# A nanobody against an aromatic face of a SWIM-type domain

The site on this SWIM-type domain-containing protein from Frigoriglobus tundricola mixes tryptophan and phenylalanine rings with aspartates and loop backbone. A binder had to cover the rings without stranding polar groups that would otherwise bond to water. All structures and outcomes here came from computation, and no affinity was measured.

Target sequence: MSATFTGVLPARKSSKHSAIQWRPVTDDTHVAGVLTIHTDRASVAYTVSEFPTDWPGRGFLLAKETAGTEPESERYSVFCAAAGPWGDTCDCKGFTYKATCKHVDAVRALVGNAWL

Starting nanobody: QVQLQESGGGLVEAGGSLRLSCLGSGLITRFALMGWFRQAPGKEREFVASIRVIGDSTNYADSVKGRFTISRDNAKNTVYLQMSSLKPEDTAVYYCAGLGPRAKSVWGQGTQVTVSS

Predicted complex (target, then binder):
Amino acid sequence: MSATFTGVLPARKSSKHSAIQWRPVTDDTHVAGVLTIHTDRASVAYTVSEFPTDWPGRGFLLAKETAGTEPESERYSVFCAAAGPWGDTCDCKGFTYKATCKHVDAVRALVGNAWL
Amino acid sequence: QVQLQESGGGLVEAGGSLRLSCLGSGLITRFALMGWFRQAPGKEREFVASIRVIGDSTNYADSVKGRFTISRDNAKNTVYLQMSSLKPEDTAVYYCAGLGPRAKSVWGQGTQVTVSS
């Protein structure tokens, strides 16, 4: 049985406060857990897996869950730089244009709380 | 796939300057970050400097702050490392790298910088 953890993300100029829920998975060698990001527009759940990277840091794959909707293949790779958050990346549109996004903020909260 | 090619390395006296260039075979704007790393004989590869492709934010290793400057010229598809006040401990093979989609890194072949005392 896994616990659910909750947190609040930093407010951004272009978004209201967001909340996260984290449910770790301990019986799967590939998936570390399920991350849910709550915004003023939607709540979206992702399975989270870690992958190795050559650039110093940790890489995470966020794959949208498709329960109750048409299958979605949307997946986002989040990179958390070892030196600090200035080097973080995400391949979502929001990060591509603004160098910030909810995905990076959420994963950093998970890493900062040692939940990842 | 974008390939990266460094140039500008060489032998220089302590206190001198060099400018390294990193040319992409495709658009470097596909990377989220580009940067320079270096590896001295018998040591692990270490971070030197990076630049975001969007917004041009830069970061530097403490050992090079104030002496090295990273910059980018998108029209020339090139990233530069201006090195000044060079020290013998800066001697290394310098690698250009890009962090692209899916957090995959692309690395150049390296250019040797040797700083004599």

Numbering runs sequentially along each chain, without an antibody scheme. Every swap was in the binder, and the residues it touched were the target's. Each variant was built on and compared with the running best, initially the starting nanobody.

## The Trp86 region and the Phe79 strand

The first variant changed arginine 52 to asparagine in CDR2 and glycine 98 to isoleucine in CDR3. Arg52 had hydrogen-bonded to the backbone of target Trp86 and Asp88, while Gly98 grazed Trp55. Predicted affinity was far lower. No reliable pose emerged, possibly because asparagine lacked arginine's reach or isoleucine crowded the loop.

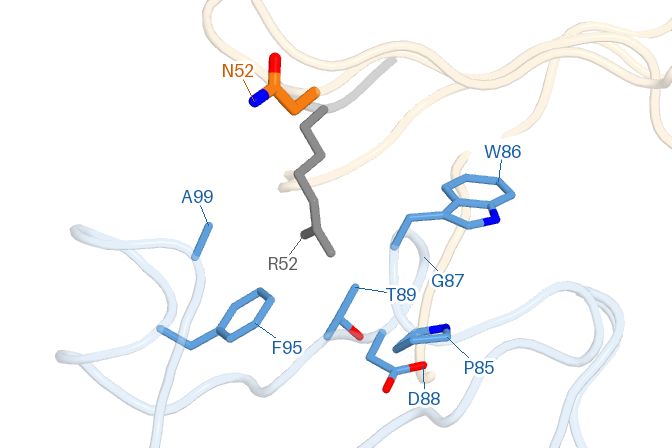
Arginine 52 to asparagine, overlaid on the earlier pose near target Trp86 and Asp88, with the old side chain gray, the new one orange and target residues blue. Throughout, dashed lines are the polar contacts of just the one model drawn; the description keeps to bonds found in a majority of the models.

In CDR3, alanine 103 to arginine was paired with serine 105 to leucine. Ala103 had rested on target Phe51 and Phe79, and Ser105 had brushed Asp54 and Trp55. The pair was predicted to diminish binding sharply. The complex could not be placed with confidence, and a charge among the phenylalanines was one plausible cause.

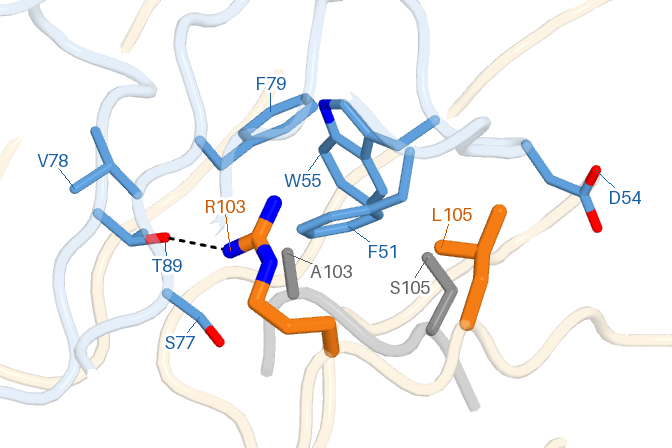
Alanine 103 to arginine and serine 105 to leucine, with target Phe51, Asp54, Trp55 and Phe79.

Serine 50 to glycine in CDR2, with alanine 103 to glycine, removed light contacts with target Trp55 and Trp86 and the methyl group against the phenylalanines. Predicted affinity was about unchanged, and the running best stayed. Gly103 only skimmed Phe51 and Thr53, but binder Leu33, Arg52 and Ser57 gained contacts with Trp86, which may have compensated.

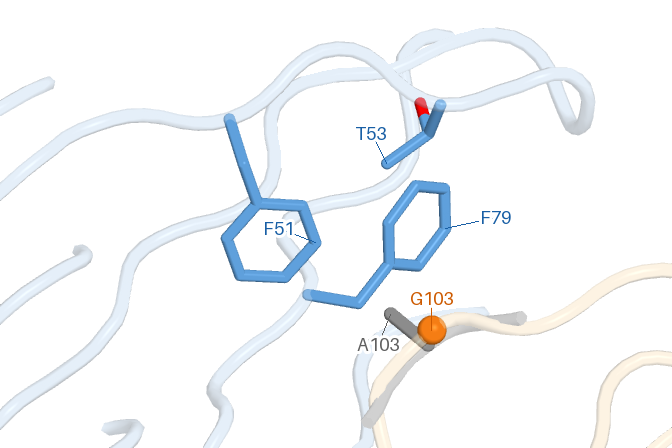
Alanine 103 to glycine beside target Phe51, Thr53 and Phe79.

Glycine 35 to arginine altered a CDR1 residue at the edge of target Trp55, while arginine 52 to leucine replaced the donor to the Trp86 and Asp88 backbone. This variant was predicted to bind much worse. Its pose was uncertain, but leucine cannot make those bonds, and arginine may not have fitted at 35.

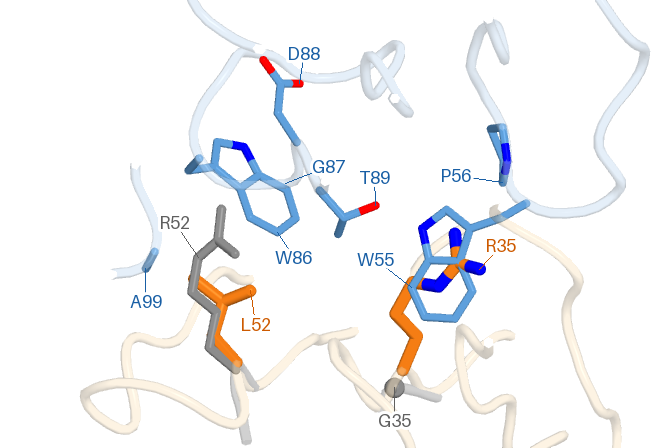
Arginine 52 to leucine and glycine 35 to arginine, overlaid on the earlier pose near target Trp55, Trp86 and Asp88.

Next came leucine 33 to glycine in CDR1 and asparagine 59 to isoleucine in CDR2. Leu33 had covered target Trp55, Gly87 and Thr89, and Asn59 had lain against Trp86. The swaps were predicted to boost binding greatly, and both entered the running best. Neither new residue touched much, but the pose shifted. Binder Phe37 and Phe47 packed on target Pro85 and Ser50 bonded to its backbone, while contacts with Pro56, Phe51 and Asp54 were lost. The gain probably reflected this reseating.

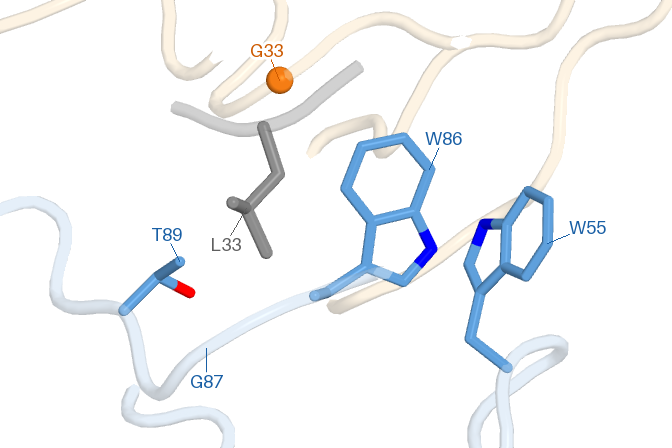
Leucine 33 to glycine among target Trp55, Trp86, Gly87 and Thr89.

## CDR3 along target Phe51 to Trp55

Isoleucine 54 to leucine in CDR2 accompanied alanine 103 to serine. Ile54 had touched target Thr96, while Ala103 now packed on Thr53 and Phe79 and shared a backbone hydrogen bond with Asp54. Predicted affinity was much lower. Both replacements kept those contacts, but binder Gly98 lost its backbone bond to Trp55 and Leu99 left Phe79. A hydroxyl beside the ring may have unsettled CDR3.

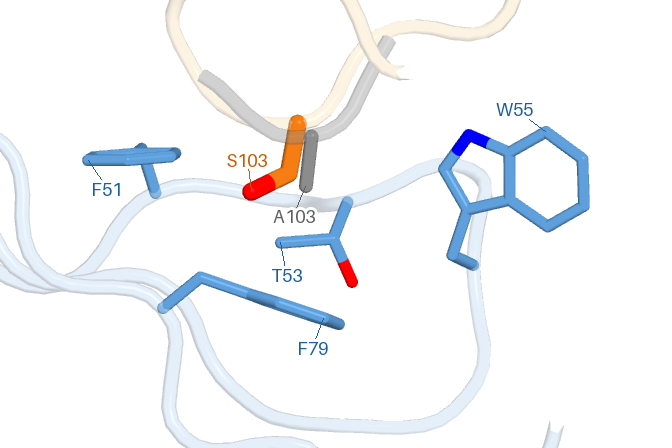
Alanine 103 to serine near target Phe51, Thr53, Trp55 and Phe79.

Alanine 97 to leucine and leucine 99 to proline changed two CDR3 residues on target Trp55, with Leu99 also reaching Phe79 and Trp86. Together they were predicted to diminish binding severely, leaving no dependable pose. Proline may have distorted the loop, or position 97 may have lacked room.

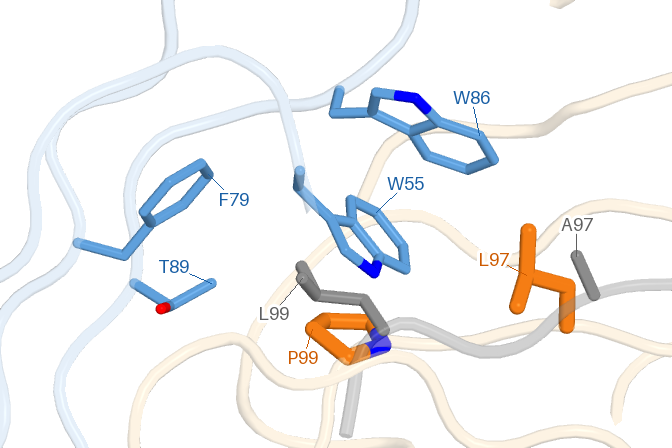
Leucine 99 to proline and alanine 97 to leucine, with target Trp55, Phe79 and Trp86.

Another variant combined alanine 32 to serine in CDR1 with arginine 102 to tryptophan and serine 105 to histidine in CDR3. Ala32 had touched target Thr89, Arg102 had leaned on Phe51, and Ser105 had packed on Asp54 and Trp55 while hydrogen-bonding to Asp54. It was predicted to bind far worse. No clear pose was available to assign blame, though histidine may have been too bulky to reproduce serine's bonds.

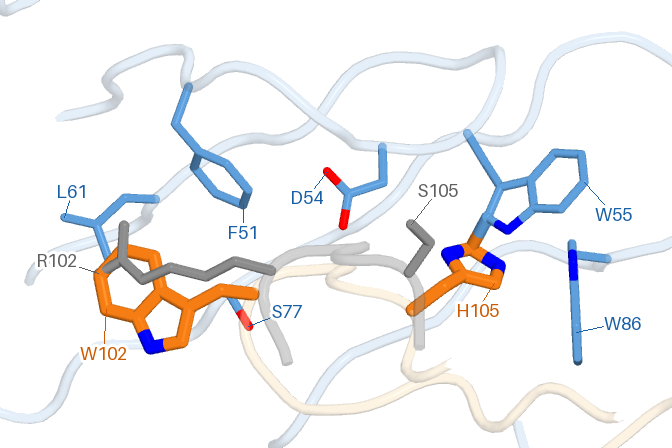
Arginine 102 to tryptophan and serine 105 to histidine near target Phe51, Asp54 and Trp55.

Isoleucine 59 to asparagine reversed an earlier swap at a residue grazing target Pro85, and alanine 103 to threonine revisited the contact with Thr53, Asp54 and Phe79. The result was a far lower predicted affinity. Thr103 held similar contacts and binder Arg52 gained Phe95, but Ala97 and Gly98 lost their hold on Trp55, and Leu99 left Phe79. The resemblance to the Ser103 variant suggested that a hydroxyl fitted poorly here.

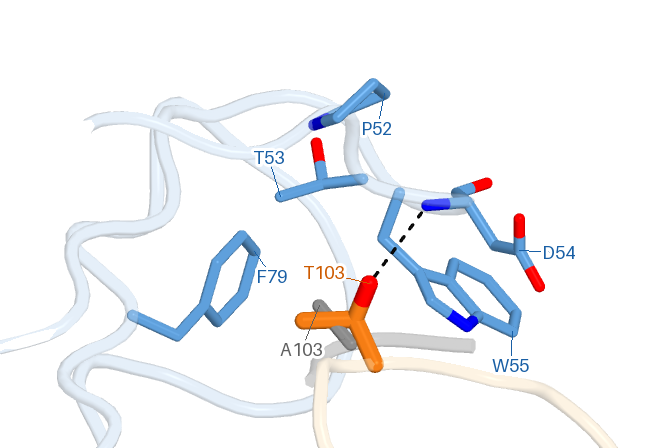
Alanine 103 to threonine beside target Thr53, Asp54, Trp55 and Phe79.

Alanine 97 to valine and arginine 102 to histidine altered contacts with target Trp55 and Phe51, respectively. The variant was predicted to bind worse. Val97 added Trp86, His102 bonded to Ser77, and binder Lys104 bonded to the Pro52 backbone. These gains apparently did not offset Ser50 leaving Trp86, Leu99 leaving Phe79, and Gly98 losing its bond to Trp55.

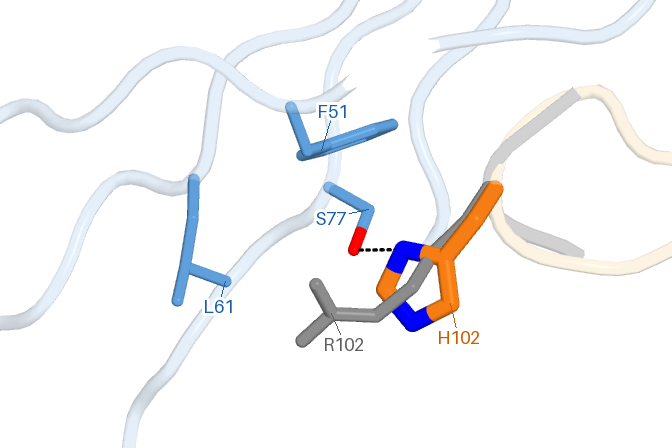
Arginine 102 to histidine near target Phe51, Leu61 and Ser77.

## CDR2 and the Phe51–Phe79 patch

Arginine 30 to serine in CDR1 and serine 57 to aspartate in CDR2 were combined with alanine 103 to leucine. Only Ala103 had steady contacts, with target Thr53, Asp54 and Phe79. Predicted affinity was higher, and all three swaps were carried forward. Leu103 spanned Phe51, Ser77 and Phe79, Asp57 packed on Trp86, and Ser30 stayed clear. The pose shifted again, moving binder Phe37, Phe47 and Ser50 from Pro85 to Asp54, Pro56 and Trp55, respectively. Leucine plausibly suited the two rings, though its contribution was not isolated.

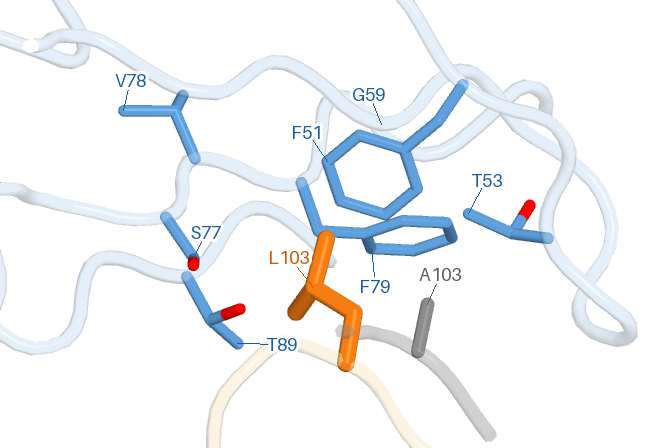
Alanine 103 to leucine among target Phe51, Ser77 and Phe79.

Isoleucine 54 to leucine returned, alongside threonine 58 to asparagine and leucine 103 to glutamate. Ile54 had lain along target Thr96 to Ala99, Thr58 had brushed Trp86, and Leu103 had occupied the phenylalanine patch. The combination was predicted to diminish binding greatly. No trustworthy pose was found, perhaps because burying a carboxylate against the rings was costly.

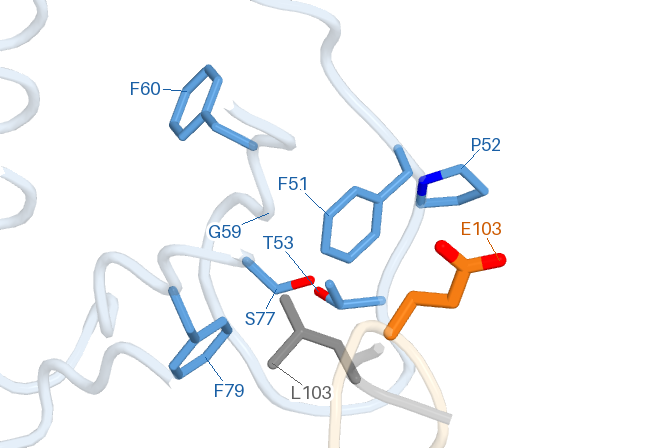
Leucine 103 to glutamate near target Phe51, Ser77 and Phe79.

Serine 50 to phenylalanine, threonine 58 to arginine and leucine 103 to phenylalanine enlarged residues touching target Trp55, Trp86 and the phenylalanine patch, respectively. Lower affinity was predicted. Yet the old contacts remained, Phe103 added Thr53, Gly59 and Val78, and binder Ala97 and Leu99 regained Trp55 and Phe79. The contacts did not explain the decline.

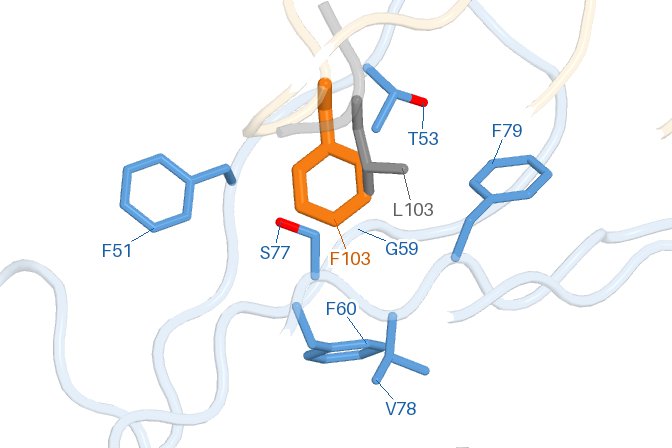
Leucine 103 to phenylalanine with target Phe51, Thr53, Ser77, Val78 and Phe79.

Aspartate 57 to glutamate and isoleucine 59 to valine adjusted CDR2 residues resting on target Trp86 and Ala83. This pair was predicted to bind worse. Both contacts survived, and binder Ala97 and Leu99 again picked up Trp55 and Phe79. Binder Arg52, however, stopped packing on Trp86, which may have mattered more.

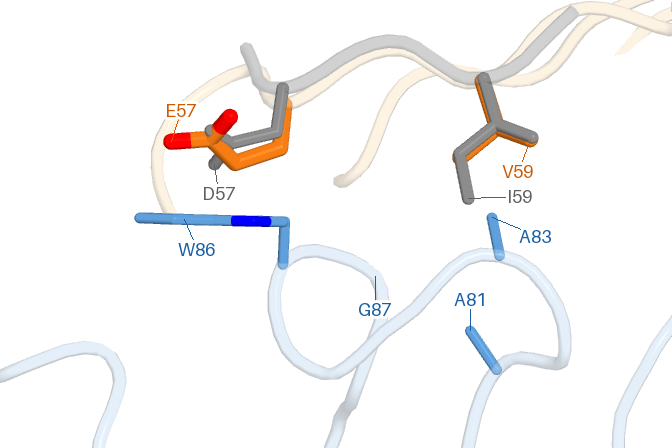
Isoleucine 59 to valine and aspartate 57 to glutamate near target Ala83 and Trp86.

## Around target Trp55

Glycine 33 to leucine restored the starting residue where glycine had only skimmed target Trp55, while lysine 104 to aspartate changed a CDR3 residue without steady contacts. The swaps were predicted to boost binding, and both joined the running best. Leu33 packed on Trp55, Phe79 and Thr89, and Asp104 stayed clear. Binder Ile59 gained Trp86, Ala97 gained Trp55, and Leu99 gained Phe79. Leucine probably filled a gap in this pose, although the charge reversal could also have contributed.

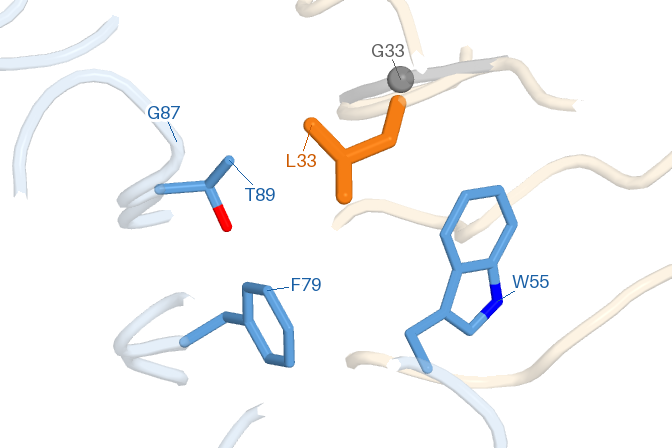
Glycine 33 to leucine among target Trp55, Phe79 and Thr89.

Serine 50 to isoleucine and leucine 99 to valine changed two residues on target Trp55, the latter also touching Phe79. Predicted affinity was far lower, and the pose was unresolved. Isoleucine may have fitted badly against the tryptophan while valine offered less reach.

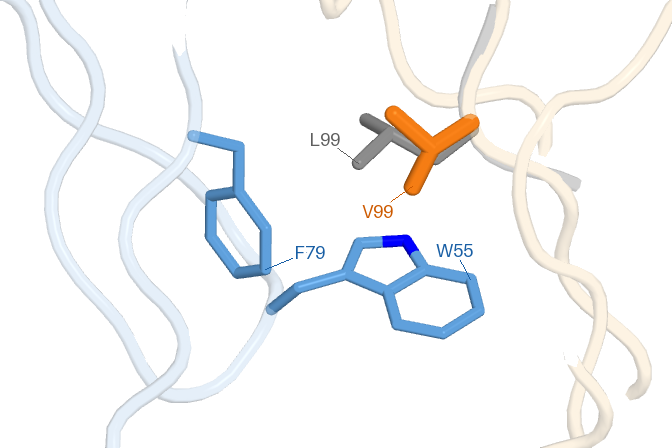
Leucine 99 to valine beside target Trp55 and Phe79.

Leucine 99 to valine was also paired with leucine 33 to isoleucine. Both leucines had bridged target Trp55 and Phe79, with Leu33 also on Thr89. The variant was predicted to bind worse. Ile33 kept its partners, but Val99 touched only Trp55, suggesting it was too short to span the rings. The milder decline hinted that Ile50 had added to the previous loss.

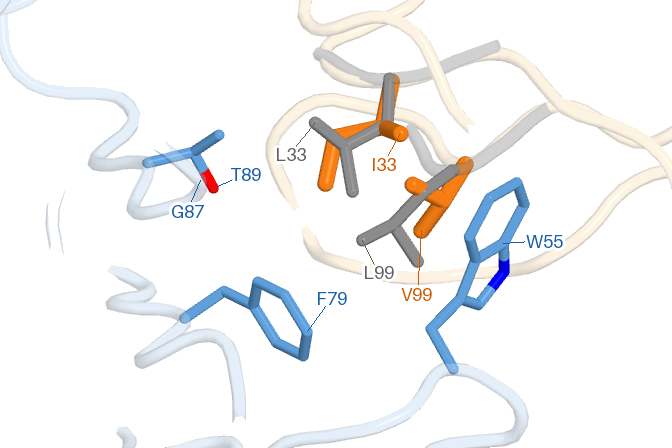
Leucine 33 to isoleucine and leucine 99 to valine, with target Trp55, Phe79 and Thr89.

Serine 50 to glycine and leucine 99 to phenylalanine changed the same contacts with target Trp55 and, at 99, Phe79. Binding was predicted to be much worse. Phe99 kept both rings and added Thr53, and binder Phe47 reached Trp55. However, Gly50 only grazed that tryptophan, and Ala97 and Ser105 lost their packing and hydrogen bond to it. Shifting bulk from one position to the other may have spoiled the fit.

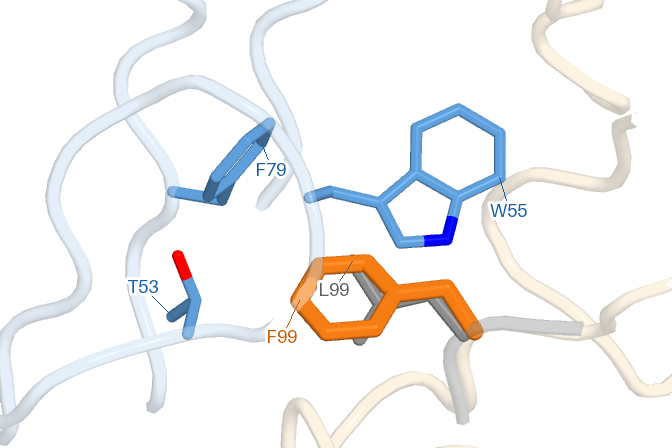
Leucine 99 to phenylalanine near target Thr53, Trp55 and Phe79.

## What the target asks of a binder

The best design overall was the variant that restored Leu33 and added Asp104. It had a confidently modelled interface and was predicted to bind far better than the start, from which it differed by Ser30, Asp57, Ile59, Leu103 and Asp104.

Final nanobody: QVQLQESGGGLVEAGGSLRLSCLGSGLITSFALMGWFRQAPGKEREFVASIRVIGDDTIYADSVKGRFTISRDNAKNTVYLQMSSLKPEDTAVYYCAGLGPRLDSVWGQGTQVTVSS

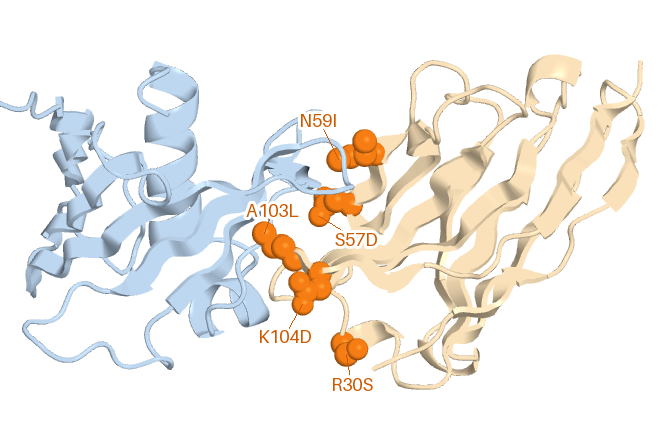
The final complex, with the target pale blue, the binder pale orange and side chains that differ from the start as orange spheres.

The predictions favored medium-sized aliphatic side chains on the target's rings. Binder Leu33 and Leu99 bridged Trp55 and Phe79, and Leu103 covered Phe51 and Phe79. Small binder residues, Ser50, Ala97 and Ser105, completed the enclosure of Trp55 with framework Phe37, and Ser105 also hydrogen-bonded to target Asp54.

In CDR2, the predictions favored a long hydrogen-bond donor, Arg52, for the backbone of target Trp86 and Asp88. Binder Asp57 and Ile59 packed on Trp86, and Ile54 rested on Phe95, Thr96 and Ala99.

Every variant combined swaps, so these preferences remained inferences. The predictions argued against charged or hydroxyl side chains at binder position 103, aromatic rings at 99 or 103, a shorter side chain at 99, extra bulk at 50, 97 or 105, and replacing Arg52. Added contacts alone were a poor guide, since several variants gained them while predicted affinity fell.